The target is a DUF1033 family protein from Streptococcus.

Target sequence: MYQVVELYGAFEPWWFLDDWKDDIIKVQHYDTFDEAMSAFKKQWTHLRVSHPFYKSRASLLAAFWDTKHQTWCDDCEESLQEYHSLALLKNWEELPEDEHQQQFERRNDPVRPLSACQLKKIG

Starting minibinder sequence: PSLEELQSILNALMEFMSDKAFDQIMQILDKAEEENGDGTFSAAVLEQLIEILEDDLEAEQEEESQQ

Predicted starting complex, target first:
């Protein structure tokens, strides 16, 4: 059983913070990986063309954002970046490594020239 | 047509995107991003994606009408 999950909130999907499901805005269920993967591709493409920035992982966890979309956090006393995120999960958990898709290990974060040490931290 | 109008058309067509069209679109977006430096896509790029999705949908309809 697979889930294609859309999220909207102040944290990328790969953190899985204690209340991470509170950010869920849409869930679709699929019996097979191939069905879930097809749906993920459609939504991933939609989000990529509608947001200038993204980070996506081979584990099929992705975040899409625009720097103009931030929200005030009273507890933090600061503005937080809003992310429109996408996750393909197996039984509500991260995909096993043998189902990871390397073509989705990619990003277009805005960058300045970076040192080799900084690249290792981002990677 | 404005970028907003092209985006709206594109979003509607994506509901019908095949895996073949996805592979083509992926290559186009990767090349456009490399040339542009970020994920802000021009109207010309969006029009190219729309054409791919329209051709894809048209081909599927022709196959379905052949019985």
């Amino acid at each position: 059983m697979y889930q294609v999950v859309e999220l909207y909130g102040a944290f990328e999907p790969w953190w899985f913070l204690d209340d991470w499901k509170d950010d869920i805005i849409k869930v679709q269920h699929y019996d097979t990986f191939d069905e879930a993967m097809s749906a993920f591709k459609k939504q991933w493409t939609h989000l990529r063309v509608s947001h200038p920035f993204y980070k996506s992982r081979a584990s099929l966890l992705a975040a899409f954002w625009d720097t103009k979309h931030q929200t005030w956090c009273d507890d933090c006393e600061e503005s937080l970046q809003e992310y429109h995120s996408l996750a393909l999960l197996k039984n509500w958990e991260e995909l096993p490594e043998d189902e990871h898709q390397q073509q989705f290990e990619r990003r277009n974060d805005p960058v300045r020239p970076l040192s080799a040490c900084q690249l290792k931290k981002i990677g | 047509p404005s970028l907003e109008e092209l985006q709206s058309i594109l979003n509607a067509l994506m509901e019908f995107m095949s895996d073949k069209a996805f592979d083509q679109i992926m290559q186009i977006l990767d090349k456009a991003e490399e040339e542009n430096g970020d994920g802000t896509f021009s109207a010309a790029v969006l029009e190219q994606l729309i054409e791919i999705l329209e051709d894809d949908l048209e081909a599927e309809q022709e196959e379905e009408s052949q019985q």

All structures and binding changes here are computed predictions, not laboratory measurements.

## Variant 1

The model says Gln7Leu with Glu15Asp, both in binder helix 1, greatly weakens the interface. In the starting design, Gln7 hydrogen-bonds to the backbone of target Val49, and Glu15 grazes target Lys42. The variant cannot be placed reliably, so losing that bond is only a possible cause. The starting design remains the parent sequence.

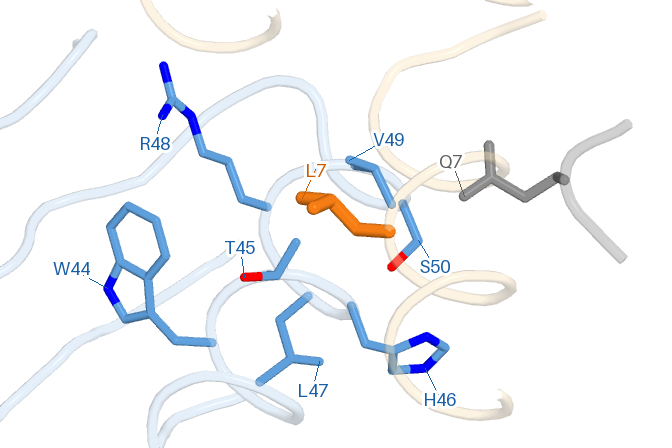
Gln7Leu overlaid on the parent pose near target Val49 and Ser50, with the old side chain gray, the new one orange and target residues blue. In every panel, a dashed line is a polar contact in that particular model; only those that persist from model to model count as bonds in the text.

## Variant 2

The complex bearing binder mutations Met14Ile and Thr40Phe is predicted to be tighter than with the parent sequence. In helix 1, Ile14 keeps methionine's contacts with target Thr45 and His46 and adds Lys42. Loop residue Phe40 rests against target Pro52, which threonine only brushed, and binder Glu15 gains a hydrogen bond to target His46. Better nonpolar packing at either site may explain the gain. Both mutations carry forward.

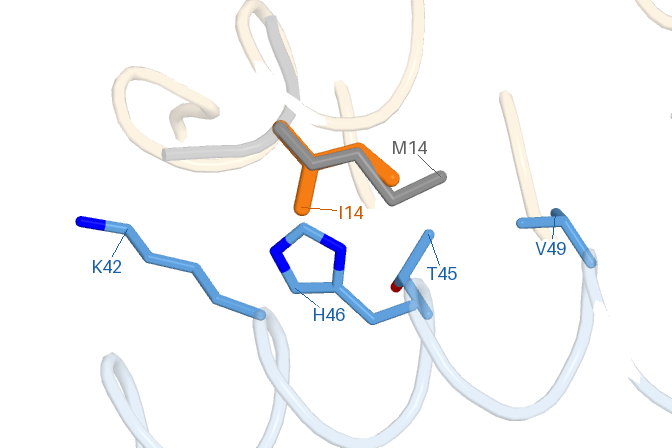
Met14Ile beside target Lys42, Thr45 and His46.

## Variant 3

Phe22His, Met26Tyr and Asp30Phe on binder helix 2: predicted binding sharply down against the parent sequence, which stays. Phe22 lay against target Lys41 and Phe104; His22 leaves Phe104 and hydrogen-bonds to target Thr45 and nearby backbone. Tyr26 abandons target Trp44 and Arg106 for Lys41 and Phe104. Phe30 adds packing but loses the salt bridge to target Arg106. The pose shifts, and the new contacts apparently cannot replace the old.

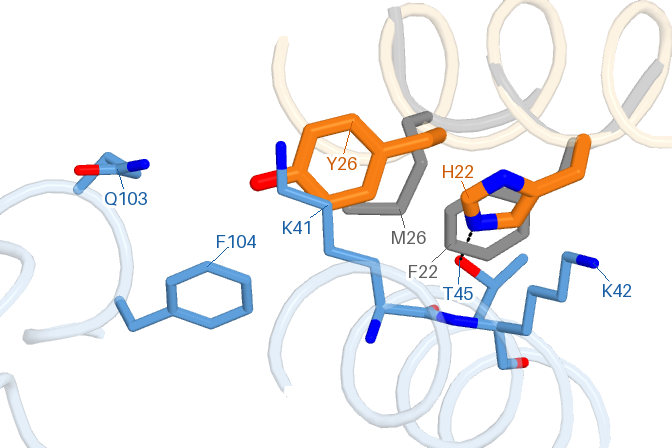
Phe22His and Met26Tyr near target Lys41, Thr45 and Phe104, with the old binder overlaid on the new pose.

## Variant 4

Gln7Glu, Asn11Leu and Asp19Glu in the binder: predicted to be on par with the parent sequence, which is retained. Glu7 settles against target Ser50, and Glu19 preserves the salt bridge to target Lys41. Leu11 still touches target His46, although the hydrogen bonds to it from binder positions 11 and 15 disappear. Small gains and losses may cancel.

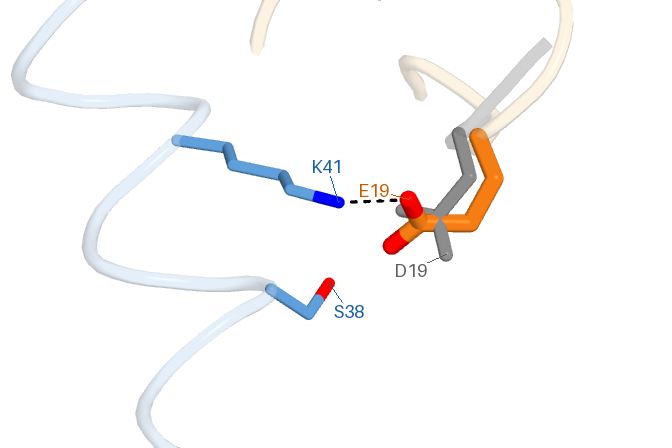
Asp19Glu beside target Ser38 and Lys41.

## Variant 5

Phe22Leu, Glu33Gln and Leu49Asn give what is expected to be a much worse binder. They remove the ring against target Phe104, the charge paired with target Arg48, and a helix 3 leucine that may support the binder's fold. No dependable pose emerges to distinguish these explanations. The parent sequence stands.

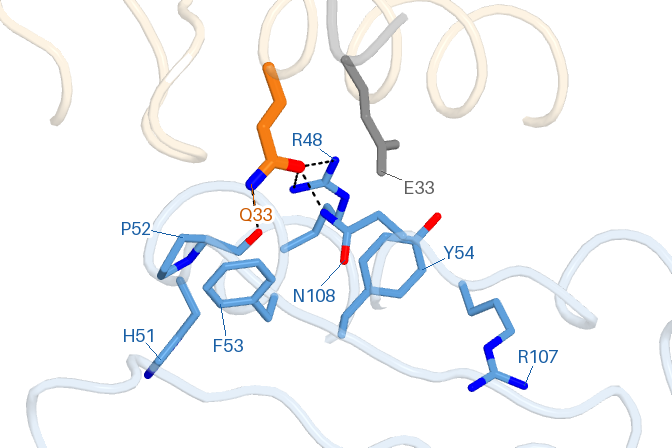
Glu33Gln near target Arg48, Tyr54 and Asn108.

## Variant 6

According to the model, Phe22Met, Asp30Ile and Glu33Thr in binder helix 2 severely weaken the interface. Met22 touches target Lys41 but no longer Phe104. Ile30 leans on target Arg106 and Thr33 hydrogen-bonds to target Arg48, each replacing a salt bridge. Neutral side chains may suit this basic patch poorly, though the missing ring could matter as much. None is kept.

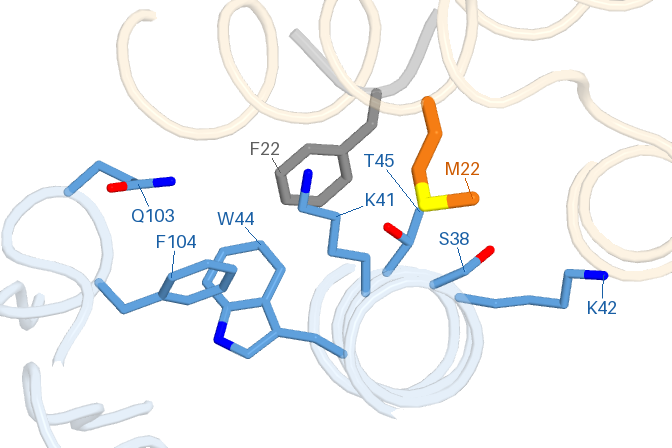
Phe22Met among target Lys41, Trp44 and Phe104.

## Variant 7

With Ile14Lys, Glu15Ala and Asp19Met in the binder, the modelled complex is far looser than with the parent sequence. Lys14 retains isoleucine's packing and hydrogen-bonds to the backbone of target Lys42. However, Ala15 loses the hydrogen bond to target His46, and Met19 trades its salt bridge with target Lys41 for packing. Removing acids and adding positive charge beside these lysines is plausibly unfavorable. The variant is dropped.

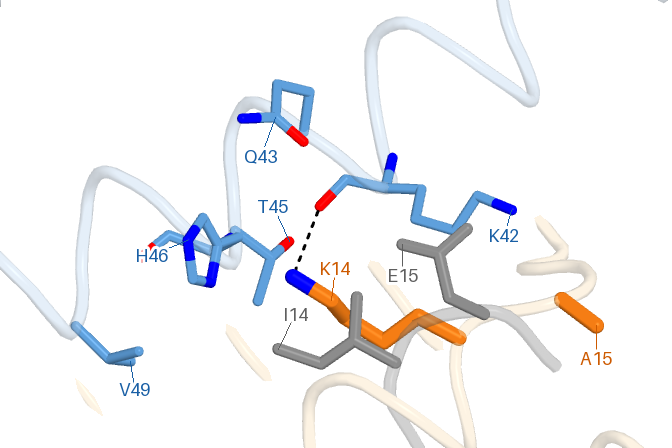
Ile14Lys and Glu15Ala beside target Lys42, Thr45 and His46.

## Variant 8

Gln7Trp and Ile14Glu on binder helix 1: computed binding down against the parent sequence, which stays. Trp7 covers target Val49 and Ser50, which glutamine only skimmed. Glu14 hydrogen-bonds to target His46 while binder Glu15 stops doing so, and isoleucine's contacts with target Lys42 and Thr45 vanish. Together with variant 7, this suggests position 14 prefers a nonpolar residue to either charge.

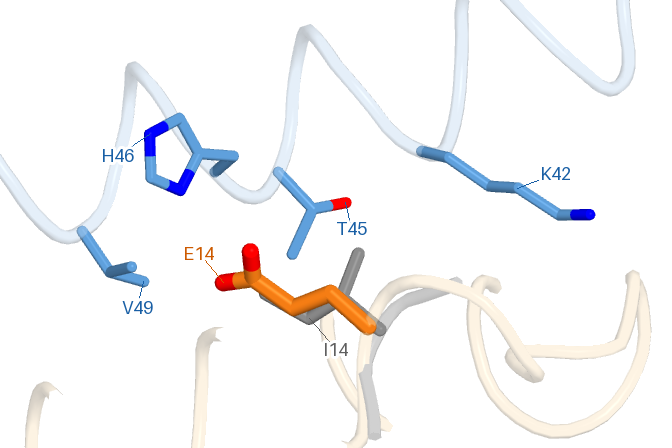
Ile14Glu facing target Lys42, Thr45 and His46.

## Variant 9

Ile25Val and Asp30Glu in helix 2: predicted to make a better binder than the parent sequence. Position 25 remains marginal against target Thr45, and Glu30 only grazes target Arg106, where aspartate formed a salt bridge. Binder Glu33 now pairs with that arginine and touches target Tyr54, while binder Asp19 gains a hydrogen bond to target Ser38. The mutated residues' own contacts do not explain the gain, which may be indirect. Both mutations carry forward.

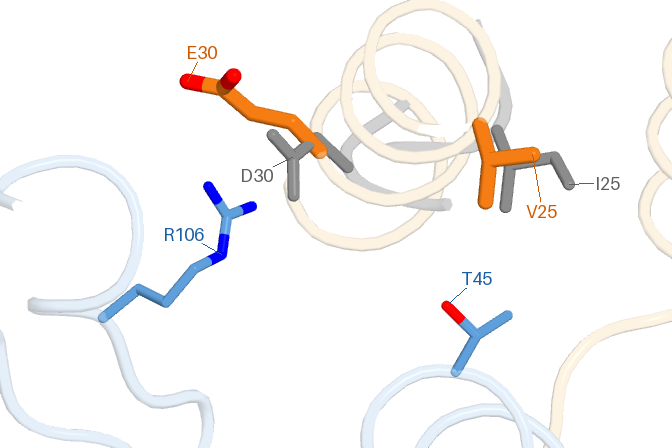
Asp30Glu and Ile25Val with target Arg106 and Thr45.

## Variant 10

For Asp19Gly, Phe22His and Glu33Arg, the prediction is a much worse binder, with no reliable placement. In the parent sequence, Asp19 pairs with target Lys41, Phe22 meets target Lys41 and Phe104, and Glu33 bridges target Arg48 and Arg106. Arg33 could repel those arginines, and glycine could loosen helix 2. None is kept.

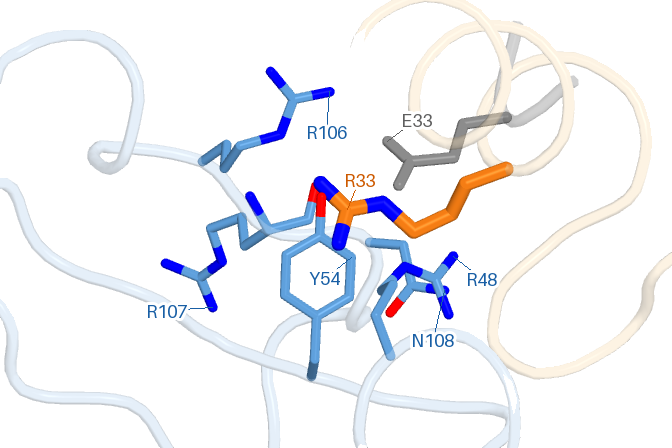
Glu33Arg overlaid on the parent pose near target Arg48, Tyr54 and Arg106.

## Variant 11

The model says binder mutations Glu30Ile and Leu49Trp weaken the interface. Ile30 meets target Arg106 and Trp49 meets target Val49 more fully than their predecessors did. Yet binder Met26 loses target Arg106, and binder Phe41 loses target Val49, so the new side chains may simply displace useful contacts. The parent sequence stands.

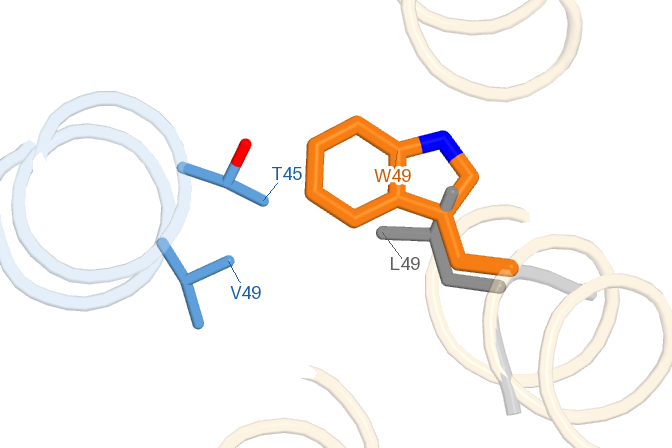
Leu49Trp near target Thr45 and Val49.

## Variant 12

The complex carrying Val25Leu and Met26Ile in binder helix 2 is expected to be much looser than with the parent sequence. Local contacts look unchanged: Leu25 skims target Thr45, and Ile26 lies against target Trp44 and Arg106. The pose shifts, however, and helix 1 loses packing against target His46 and Val49. Altered side-chain shape may change how the whole binder sits. Neither mutation is kept.

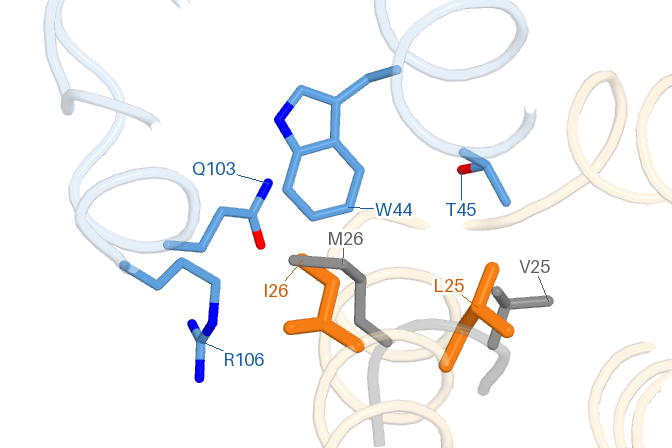
Met26Ile and Val25Leu beside target Trp44, Thr45 and Arg106.

## Variant 13

Glu15Asp, Asp38Pro and Glu64Ala on the binder: predicted binding up against the parent sequence. Asp15 keeps the hydrogen bonds to target Lys42 and His46, and position 64 in helix 3 still makes no lasting contact. Pro38 retains target Phe53 and adds Asn108, perhaps stiffening its loop, while binder Glu33 moves from target Tyr54 to Asn108. All three carry forward, so Glu15Asp, also present in variant 1, is at least tolerated here.

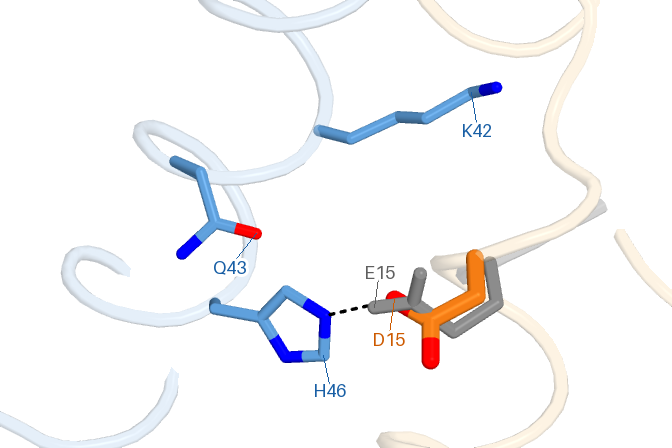
Glu15Asp beside target Lys42, Gln43 and His46.

## Variant 14

Met26Arg and Glu33Gln in helix 2: modelled as a far poorer binder than the parent sequence, which stays. Met26 lay against target Trp44 and Arg106, and Glu33 engaged target Arg48 and Asn108. The variant has no trustworthy pose, but making this face more positive probably works against the target's arginines.

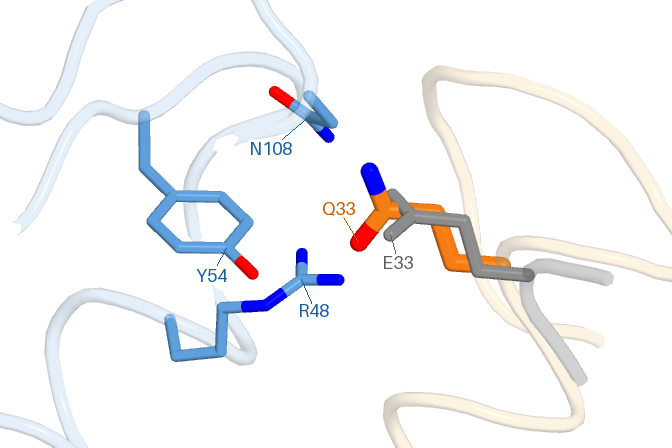
Glu33Gln overlaid on the parent pose near target Arg48, Tyr54 and Asn108.

## Variant 15

Ile9Glu, Ile28Val and Leu29Asn in the binder amount to a predicted neutral change. Positions 9 and 28 have no persistent target contact before or after. In helix 2, Asn29 exchanges packing against target Val49 for hydrogen bonds to target Arg48 and Tyr54, possibly an even trade. The parent sequence is retained.

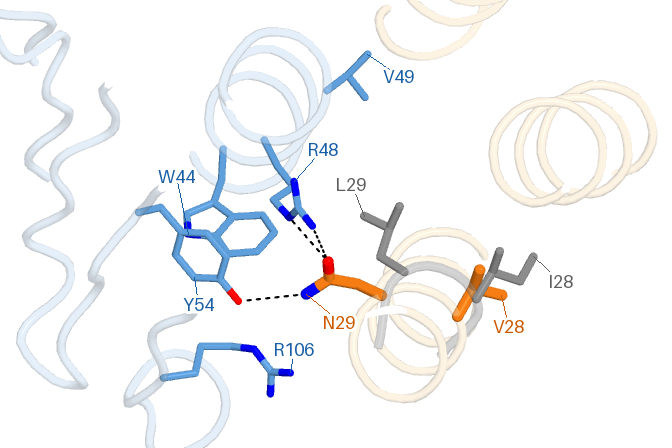
Leu29Asn and Ile28Val with target Arg48, Val49 and Tyr54.

## Variant 16

In the model, binder mutations Met17Lys and Glu30Asn greatly weaken the interface. Loop residue Met17 nestled against target Lys41, Lys42 and Thr45; Lys17 holds no stable contact, perhaps through charge repulsion. Asn30 replaces the salt bridge to target Arg106 with hydrogen bonds to it and Arg48. Binder Ile14 and Asp15 also lose their interactions with target His46. Neither mutation is kept.

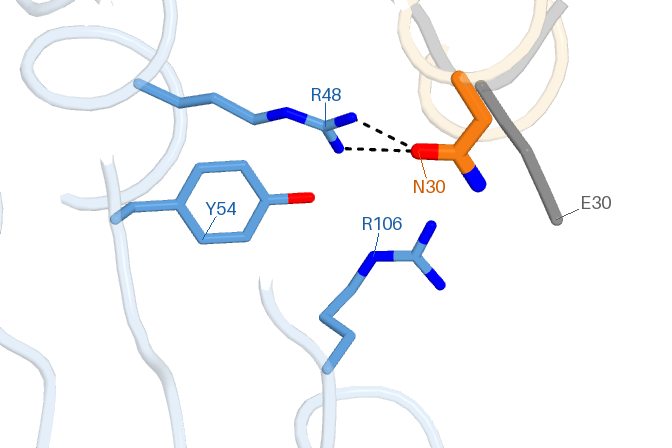
Glu30Asn near target Arg48, Tyr54 and Arg106.

## Final design

Variant 13 is the best overall, with predicted binding far better than the start. It carries Met14Ile, Glu15Asp, Ile25Val, Asp30Glu, Asp38Pro, Thr40Phe and Glu64Ala.

Final sequence: PSLEELQSILNALIDFMSDKAFDQVMQILEKAEEENGPGFFSAAVLEQLIEILEDDLEAEQEEASQQ

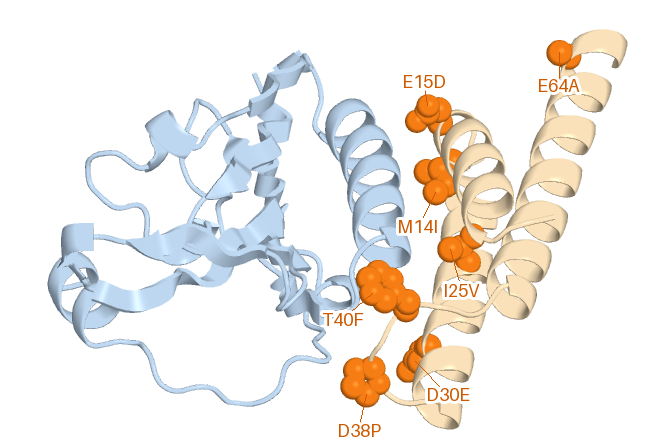
The final complex, with the target pale blue, the binder pale orange and side chains that differ from the start as orange spheres.

## What the target wants

Mutations always came in groups, so preferences at single positions are inferences. The predictions favor nonpolar side chains along the target helix spanning Lys41 to Val49: binder Leu10, Ile14, Met17, Phe22, Met26 and Phe41. Every variant replacing Phe22 or Met26 fares far worse. In the binder's loop, Pro38 and Phe40 extend the packing around target Pro52, Phe53 and Asn108.

Around this nonpolar strip, the predictions favor acids: binder position 15 toward target His46, 19 toward Lys41, 30 toward Arg106 and 33 toward Arg48. Binder positions 11 and 29 appear to accept either leucine or asparagine.

The predictions disfavor positive charge at binder positions 14, 17, 26 and 33, an acid at 14, and exchanging the interface acids for neutral residues, even when these make new contacts.